Target, bacterial 6-carboxy-5,6,7,8-tetrahydropterin synthase: MAARYTLKVLTEFASAHTLREYPGACARMHGHNWKVETEVDAGALDDVGMGVDFKVIKDAARRIGERLDHRYLNEVEPFTEVNPTAENIAAYFYRELAAELNNDRIHVRSVTLWETDRACVRYTEDH

Starting design, a 68-residue minibinder: MRRMSKAEGEVAVRALEARIASGELSPAQRKSARFHLENLAQAVEEGPEQGILMQLIVDILKNKGELQ

Structure prediction before any mutation:
Amino acid sequence: MAARYTLKVLTEFASAHTLREYPGACARMHGHNWKVETEVDAGALDDVGMGVDFKVIKDAARRIGERLDHRYLNEVEPFTEVNPTAENIAAYFYRELAAELNNDRIHVRSVTLWETDRACVRYTEDH
Amino acid sequence: MRRMSKAEGEVAVRALEARIASGELSPAQRKSARFHLENLAQAVEEGPEQGILMQLIVDILKNKGELQ
């Protein structure tokens, strides 16, 4: 059986959002310290025994987060069109990370986005 | 992210009101500033549980040039 390594990195950003068409009442603006857990699978180790450098994952996630950080998400593409739900934000991170990081050796496994300390969504494309 | 206190939020509301009244904002900026003023004032009224939202709204306004 070949070994597999899954690397996990935690990054953060803070932003406000309003959920369009929220049932039952007016949707109020909410602010969150969003936590982004990125999991990357590596099939083999490199010359120094790493699957991938944690800094590479961290820097990619931080660059994506900087687009959203300290902003009202409803005014930031693609959330000018797409409702900025935790699910849609997680999918956005996953797709952007996969585009930047995926290659023959490493593959983004999941993004878990924590809206609060008690609630998260995990997005993956291979279940 | 730092929590803004209710007292700090009250100061920010007054500063934003003054900025809107000053004539210094473009029409688009004034519309945006009024929208955020409503949300900031509501967050302040709700109290310290909204300190993160208060700080975010202030940061957003500064990024947009709508608050100094």
């Amino acid at each position: 059986m070949a070994a597999r390594y899954t690397l996990k990195v935690l990054t953060e950003f803070a932003s406000a959002h309003t959920l369009r068409e929220y049932p039952g009442a007016c949707a109020r603006m909410h602010g969150h310290n969003w936590k982004v857990e990125t999991e990357v699978d590596a099939g083999a180790l490199d010359d120094v025994g790493m699957g991938v450098d944690f800094k590479v994952i961290k820097d990619a996630a931080r660059r994506i987060g900087e687009r959203l950080d300290h902003r009202y998400l409803n005014e930031v593409e693609p959330f000018t069109e797409v409702n900025p739900t935790a699910e849609n934000i997680a999918a956005y991170f996953y797709r952007e990370l996969a585009a930047e990081l995926n290659n023959d050796r490493i593959h983004v496994r999941s993004v878990t986005l924590w809206e609060t300390d008690r609630a998260c969504v995990r997005y993956t494309e291979d279940h | 992210m730092r929590r803004m206190s209710k007292a700090e939020g009250e100061v920010a509301v007054r500063a934003l009101e003054a900025r809107i009244a000053s004539g210094e904002l473009s029409p688009a900026q004034r519309k945006s500033a009024r929208f955020h003023l409503e949300n900031l004032a509501q967050a302040v009224e709700e109290g310290p549980e909204q300190g993160i939202l208060m700080q975010l709204i202030v940061d957003i306004l500064k990024n947009k040039g709508e608050l100094q």

The site on the target comprised strand residues Ala14 to Ala16 and Met29 to Asn33, loop residues Arg28 and Asp69 to Tyr72, and helical Glu75. The binder met it with its second and third helices and its N-terminal loop. Much of the interface was nonpolar, although binder Glu46 and Lys64 formed salt bridges with target Arg28 and Glu75, respectively. All structures and outcomes reported here were computed, and no affinity was measured. Each variant was compared with the baseline, the best design up to that point.

The first variant carried Asn63Arg in helix 3, where the asparagine had hydrogen-bonded to the backbone of target His70. The substitution was predicted to be harmless but brought no gain, and it was not kept. The arginine lay against target Arg71, and binder Leu56 gained contact with target Ala16. The lost hydrogen bond and the nearness of like charges may have offset this packing.

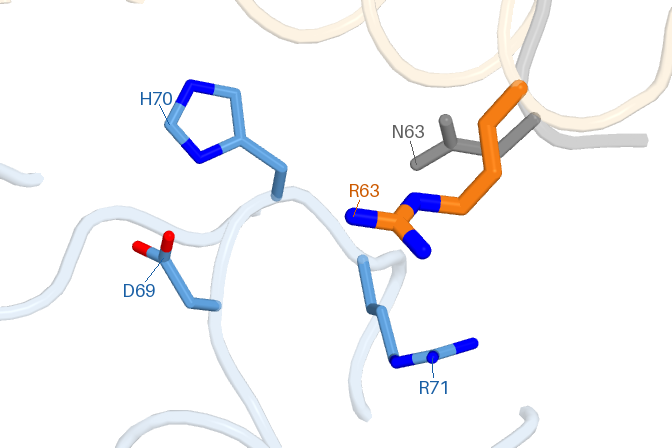
Asn63Arg, with the old side chain in gray, the new one in orange and target Asp69, His70 and Arg71 in blue. Dashes in these pictures mark polar contacts in a single prediction; the description keeps to bonds found in a majority of the models.

Ile52Leu altered a helix 3 residue that only grazed target Gly31 and Asn33. This variant came out ahead in the prediction and became the baseline. Leucine settled against target Gly31, His32 and Asn33, probably because branching farther from the backbone gave a closer fit to this strand at the same side-chain volume.

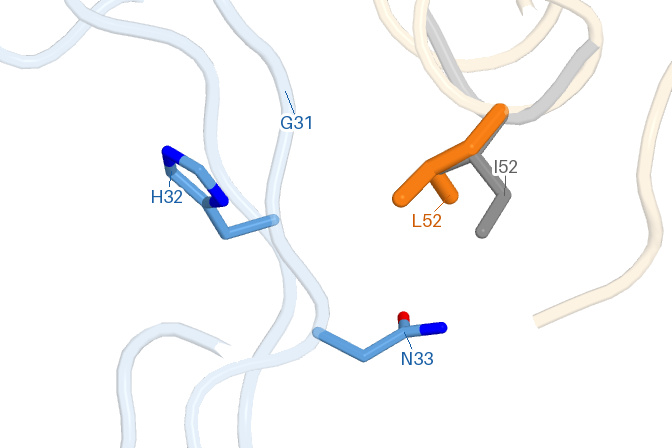
Ile52Leu beside target Gly31, His32 and Asn33.

Leu53Met and Ile57Gln were made together in helix 3, where Leu53 had rested on target Met29 and His30, and Ile57 on Met29. The result was a poorer predicted binder. Both new residues kept those partners, but binder Leu52 lost its strand contacts. Elsewhere, binder His36 gained a hydrogen bond to target Glu75, and binder Leu56 reached target Ala16 and His70. The loss at Leu52 may have outweighed these gains, though neither substitution could be blamed individually.

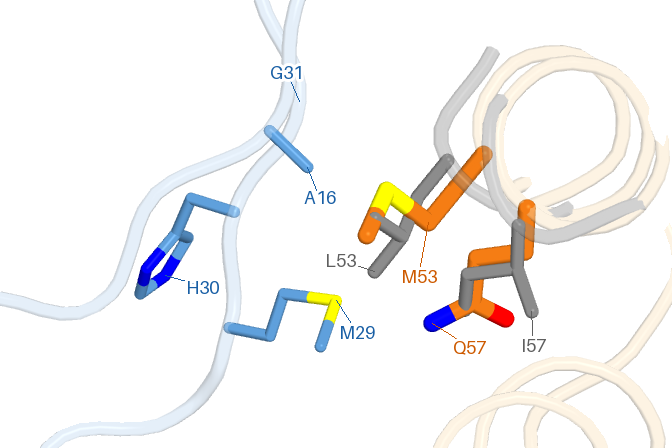
Leu53Met and Ile57Gln with target Ala16 and Met29 to Gly31.

Leu53Ile was paired with Asn63Asp, replacing the leucine on target Met29 and His30 and the asparagine bonded to the target His70 backbone. The pair was expected to hurt. Isoleucine retained the leucine's partners, while aspartate traded the hydrogen bond for a salt bridge with target Arg71. These contacts did not clearly explain the decline.

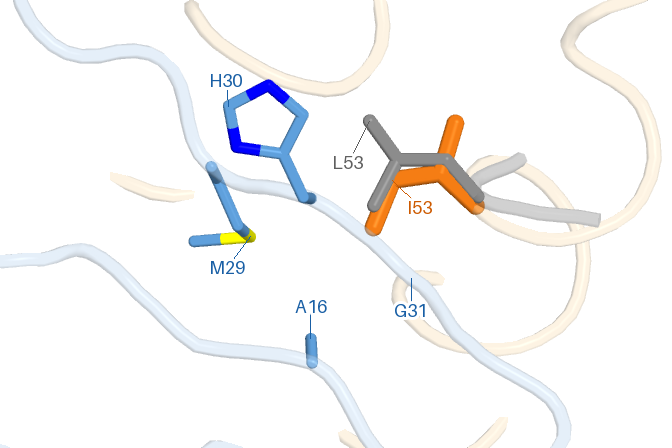
Leu53Ile with target Ala16 and Met29 to Gly31.

Leu56Asp changed a helix 3 residue seated against target Ala14, Ser15 and Gly31. The variant came out far behind in the prediction. Aspartate hydrogen-bonded to the backbone of target His32 but gave up the leucine's packing, and binder Met1 and Leu52 lost touch with target His70 and Asn33, respectively. The new bond probably could not repay the cost of removing a charge from water and losing nonpolar contact.

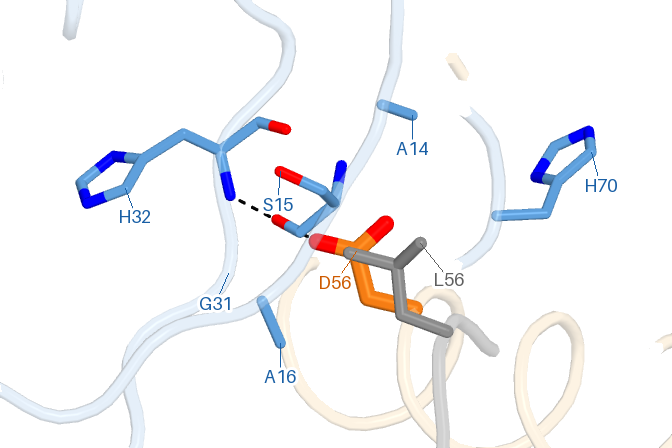
Leu56Asp among target Ala14 to Ala16, Gly31, His32 and His70.

In helix 2, Phe35Glu replaced a ring that lay against target Met29 and Tyr72. This was predicted to be harmful. Glutamate made no lasting contact with the target, consistent with a charged group being poorly suited to a surface of methionine and tyrosine.

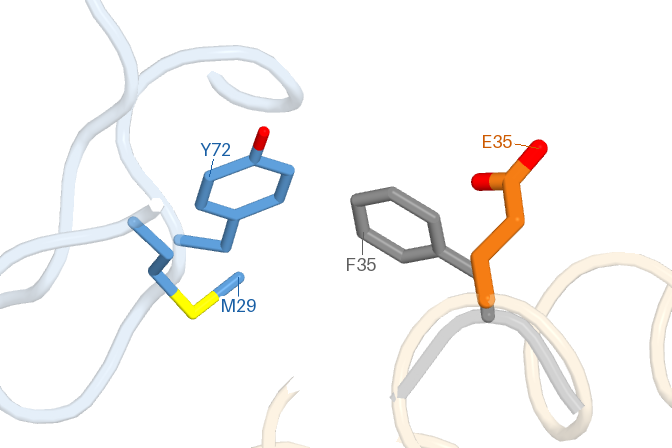
Phe35Glu near target Met29 and Tyr72.

Met1Ser was combined with Asn63Arg. The N-terminal methionine had touched target Ala14 and His70, and the asparagine had bonded to the His70 backbone. The combination was a better predicted binder, and both substitutions joined Ile52Leu in the baseline. Ser1 formed a backbone hydrogen bond with target Asn33 and also bonded to His70. Arg63 kept the bond to the His70 backbone while lying along target His70 and Arg71, and binder Leu56 also reached His70. The earlier neutral result for Asn63Arg hinted that the serine mattered, but Met1Ser was never tested alone.

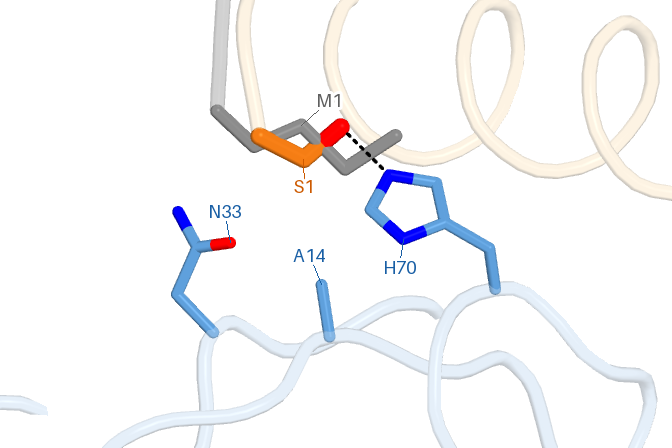
Met1Ser with target Ala14, Asn33 and His70.

Leu53Phe put an aromatic ring in place of the leucine facing target Met29 and His30. It was expected to hurt considerably. The ring kept both partners and added target Gly31, while binder His36 and Leu56 gained contacts with target Met29 and Ala16, respectively. However, binder Leu52 lost target Gly31 and His32, and Ser1 lost its bond to target Asn33. The larger side chain may have pushed its neighbors off the strand.

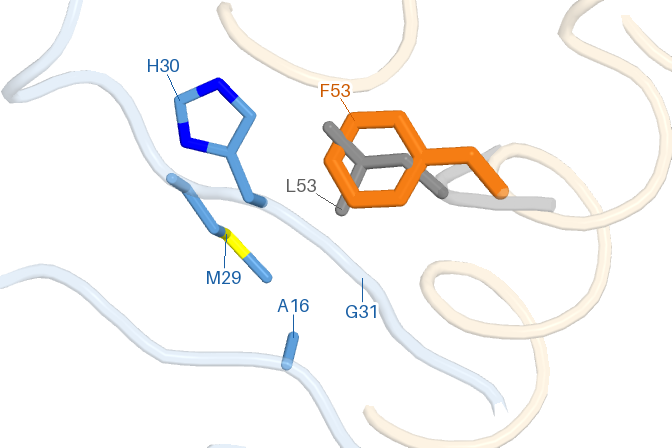
Leu53Phe with target Ala16 and Met29 to Gly31.

Leu56Tyr replaced the leucine that now contacted target Ala14, Ser15, Gly31 and His70. This variant was a far poorer predicted binder. It could not be placed reliably on the target, so no new contacts could be assigned. Tyrosine may have been too bulky or, like aspartate, too polar for the space.

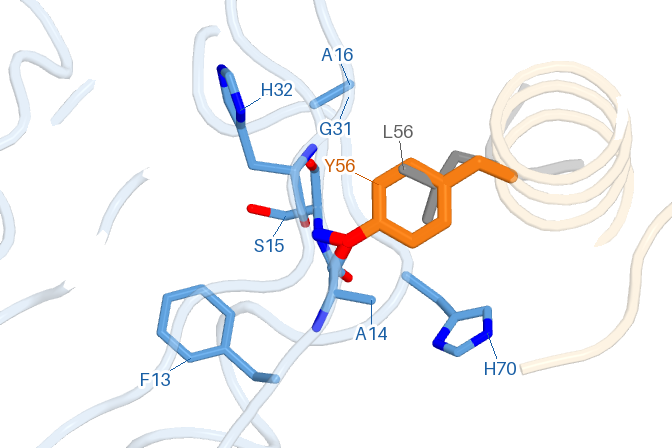
Leu56Tyr among target Phe13 to Ala16, Gly31, His32 and His70.

Phe35Ile and Asn39Lys were introduced together in helix 2, where both original residues touched target Met29 and the phenylalanine also touched Tyr72. The prediction put this variant far behind the baseline. Lysine stayed on Met29, but isoleucine held no stable target contact, and binder His36 parted from target Tyr72. Poorer coverage of that tyrosine was a plausible cause, though this variant alone could not separate the two substitutions.

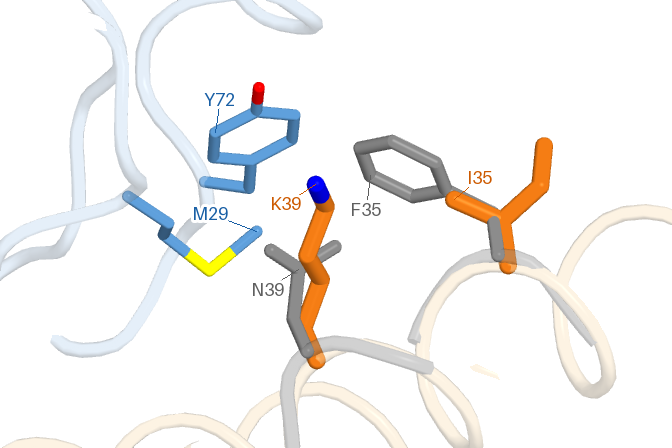
Phe35Ile and Asn39Lys near target Met29 and Tyr72.

Phe35Leu exchanged the same ring on target Met29 and Tyr72 for an aliphatic side chain. It was predicted to be harmful. Leucine merely brushed Tyr72, and binder Asp59 lost its hydrogen bond to target His70. Hydrophobicity was apparently insufficient without the ring's reach and flat face.

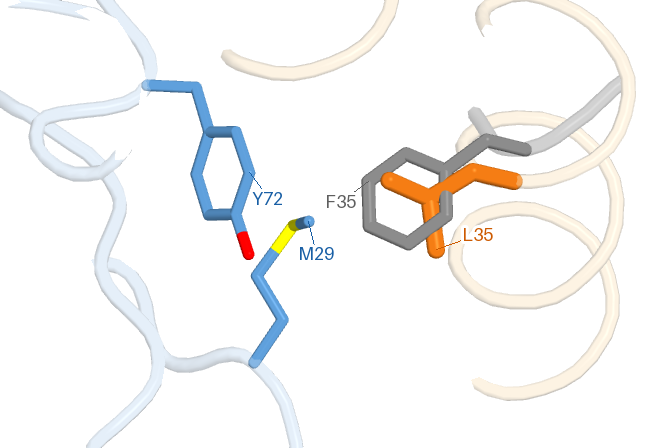
Phe35Leu near target Met29 and Tyr72.

Arg63Lys altered the residue that bonded to the target His70 backbone and lay along His70 and Arg71. The variant came out about level in the prediction, so arginine stayed. Lysine bonded instead to the backbone of target Asp69, still near the charge of Arg71, and binder Asp59 lost its bond to His70. One backbone partner seemed able to stand in for another.

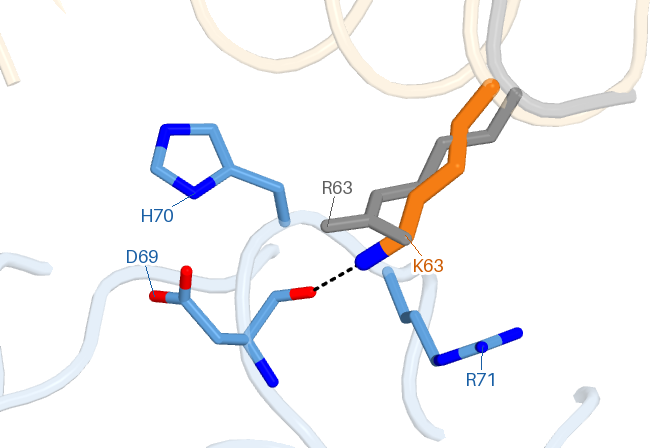
Arg63Lys beside target Asp69, His70 and Arg71.

Phe35Ile was then made alone, again replacing the ring against target Met29 and Tyr72. It gave a poorer predicted binder. Isoleucine failed to keep contact with the target, probably for lack of reach. The decline was smaller than in the double variant, suggesting that Asn39Lys had added a cost there.

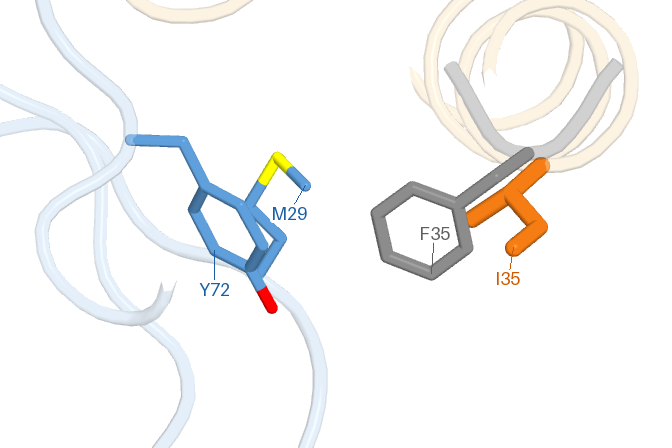
Phe35Ile near target Met29 and Tyr72.

Asp59Ser shortened a helix 3 residue that both touched and hydrogen-bonded to target His70. It was expected neither to help nor to hurt and was not carried forward. Serine still touched His70, but the hydrogen bonds to that residue from binder positions 59 and 63 were gone, which suggested that they contributed little on balance.

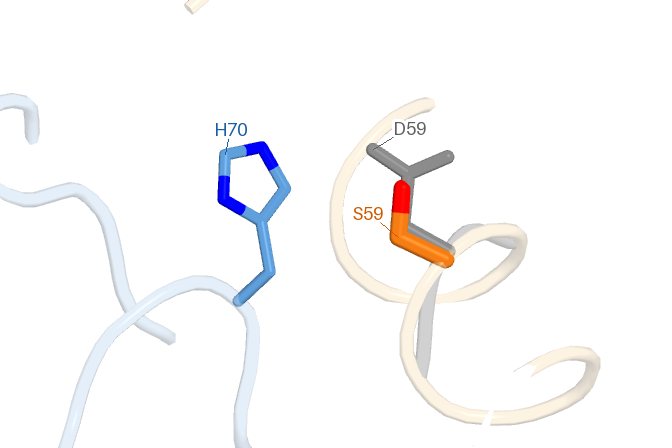
Asp59Ser beside target His70.

His36Phe changed a helix 2 residue that leaned on target Tyr72. The substitution was predicted to be helpful and entered the baseline. Phenylalanine contacted target Met29 as well as Tyr72, and its larger, less polar ring likely covered this patch more fully alongside binder Phe35.

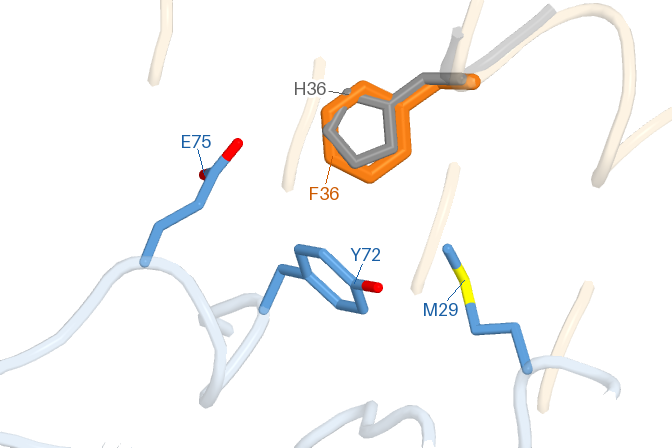
His36Phe with target Met29, Tyr72 and Glu75.

Leu53Ala was combined with Asp59Glu. In the baseline, the leucine sat on target Met29 and His30, and the aspartate touched target His70. The variant came out far behind in the prediction. Alanine only skimmed target Met29 and Gly31, whereas glutamate kept contact with His70 and added a hydrogen bond. Binder Ile60 gained contact with His70 as Leu56 lost it. Lost packing at position 53 was a plausible cause, although neither substitution was isolated.

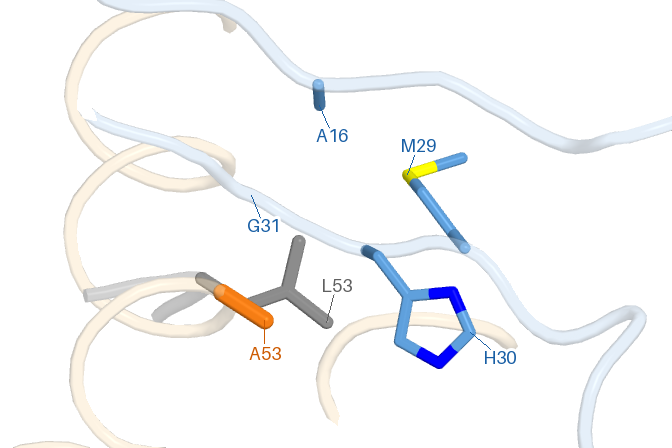
Leu53Ala with target Ala16 and Met29 to Gly31.

The best design overall carried Met1Ser, His36Phe, Ile52Leu and Asn63Arg. It was a far better predicted binder than the starting design, with a confidently modelled interface.

Final design: SRRMSKAEGEVAVRALEARIASGELSPAQRKSARFFLENLAQAVEEGPEQGLLMQLIVDILKRKGELQ

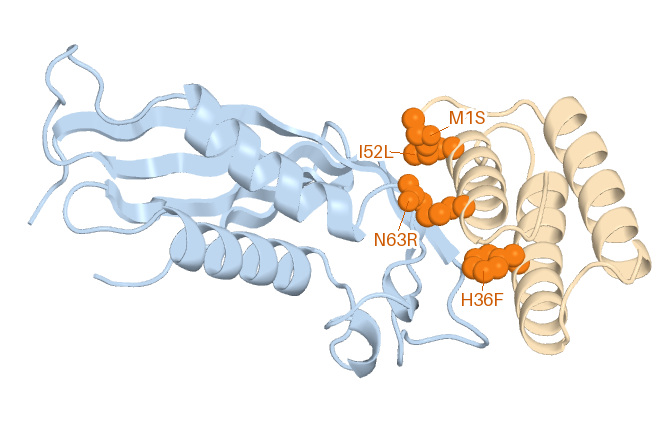
The final complex, with the target in pale blue, the binder in pale orange and the side chains that differ from the start as orange spheres.

The predictions favored a closely fitted nonpolar core. Phenylalanines at binder positions 35 and 36 covered target Met29 and Tyr72, while leucines at 52, 53 and 56 fitted the target strands, supported by binder Ile57 and Ile60. At the edge, they favored serine at position 1 together with arginine at 63, and tolerated lysine at 63 or serine at 59. The salt bridges from binder Glu46 and Lys64 persisted but were not tested. The changes to avoid were removing the ring at 35, placing a charged or bulky polar residue at 56, and replacing Leu53, since every variant that did so fell behind. New polar bonds did not rescue variants that disturbed this core.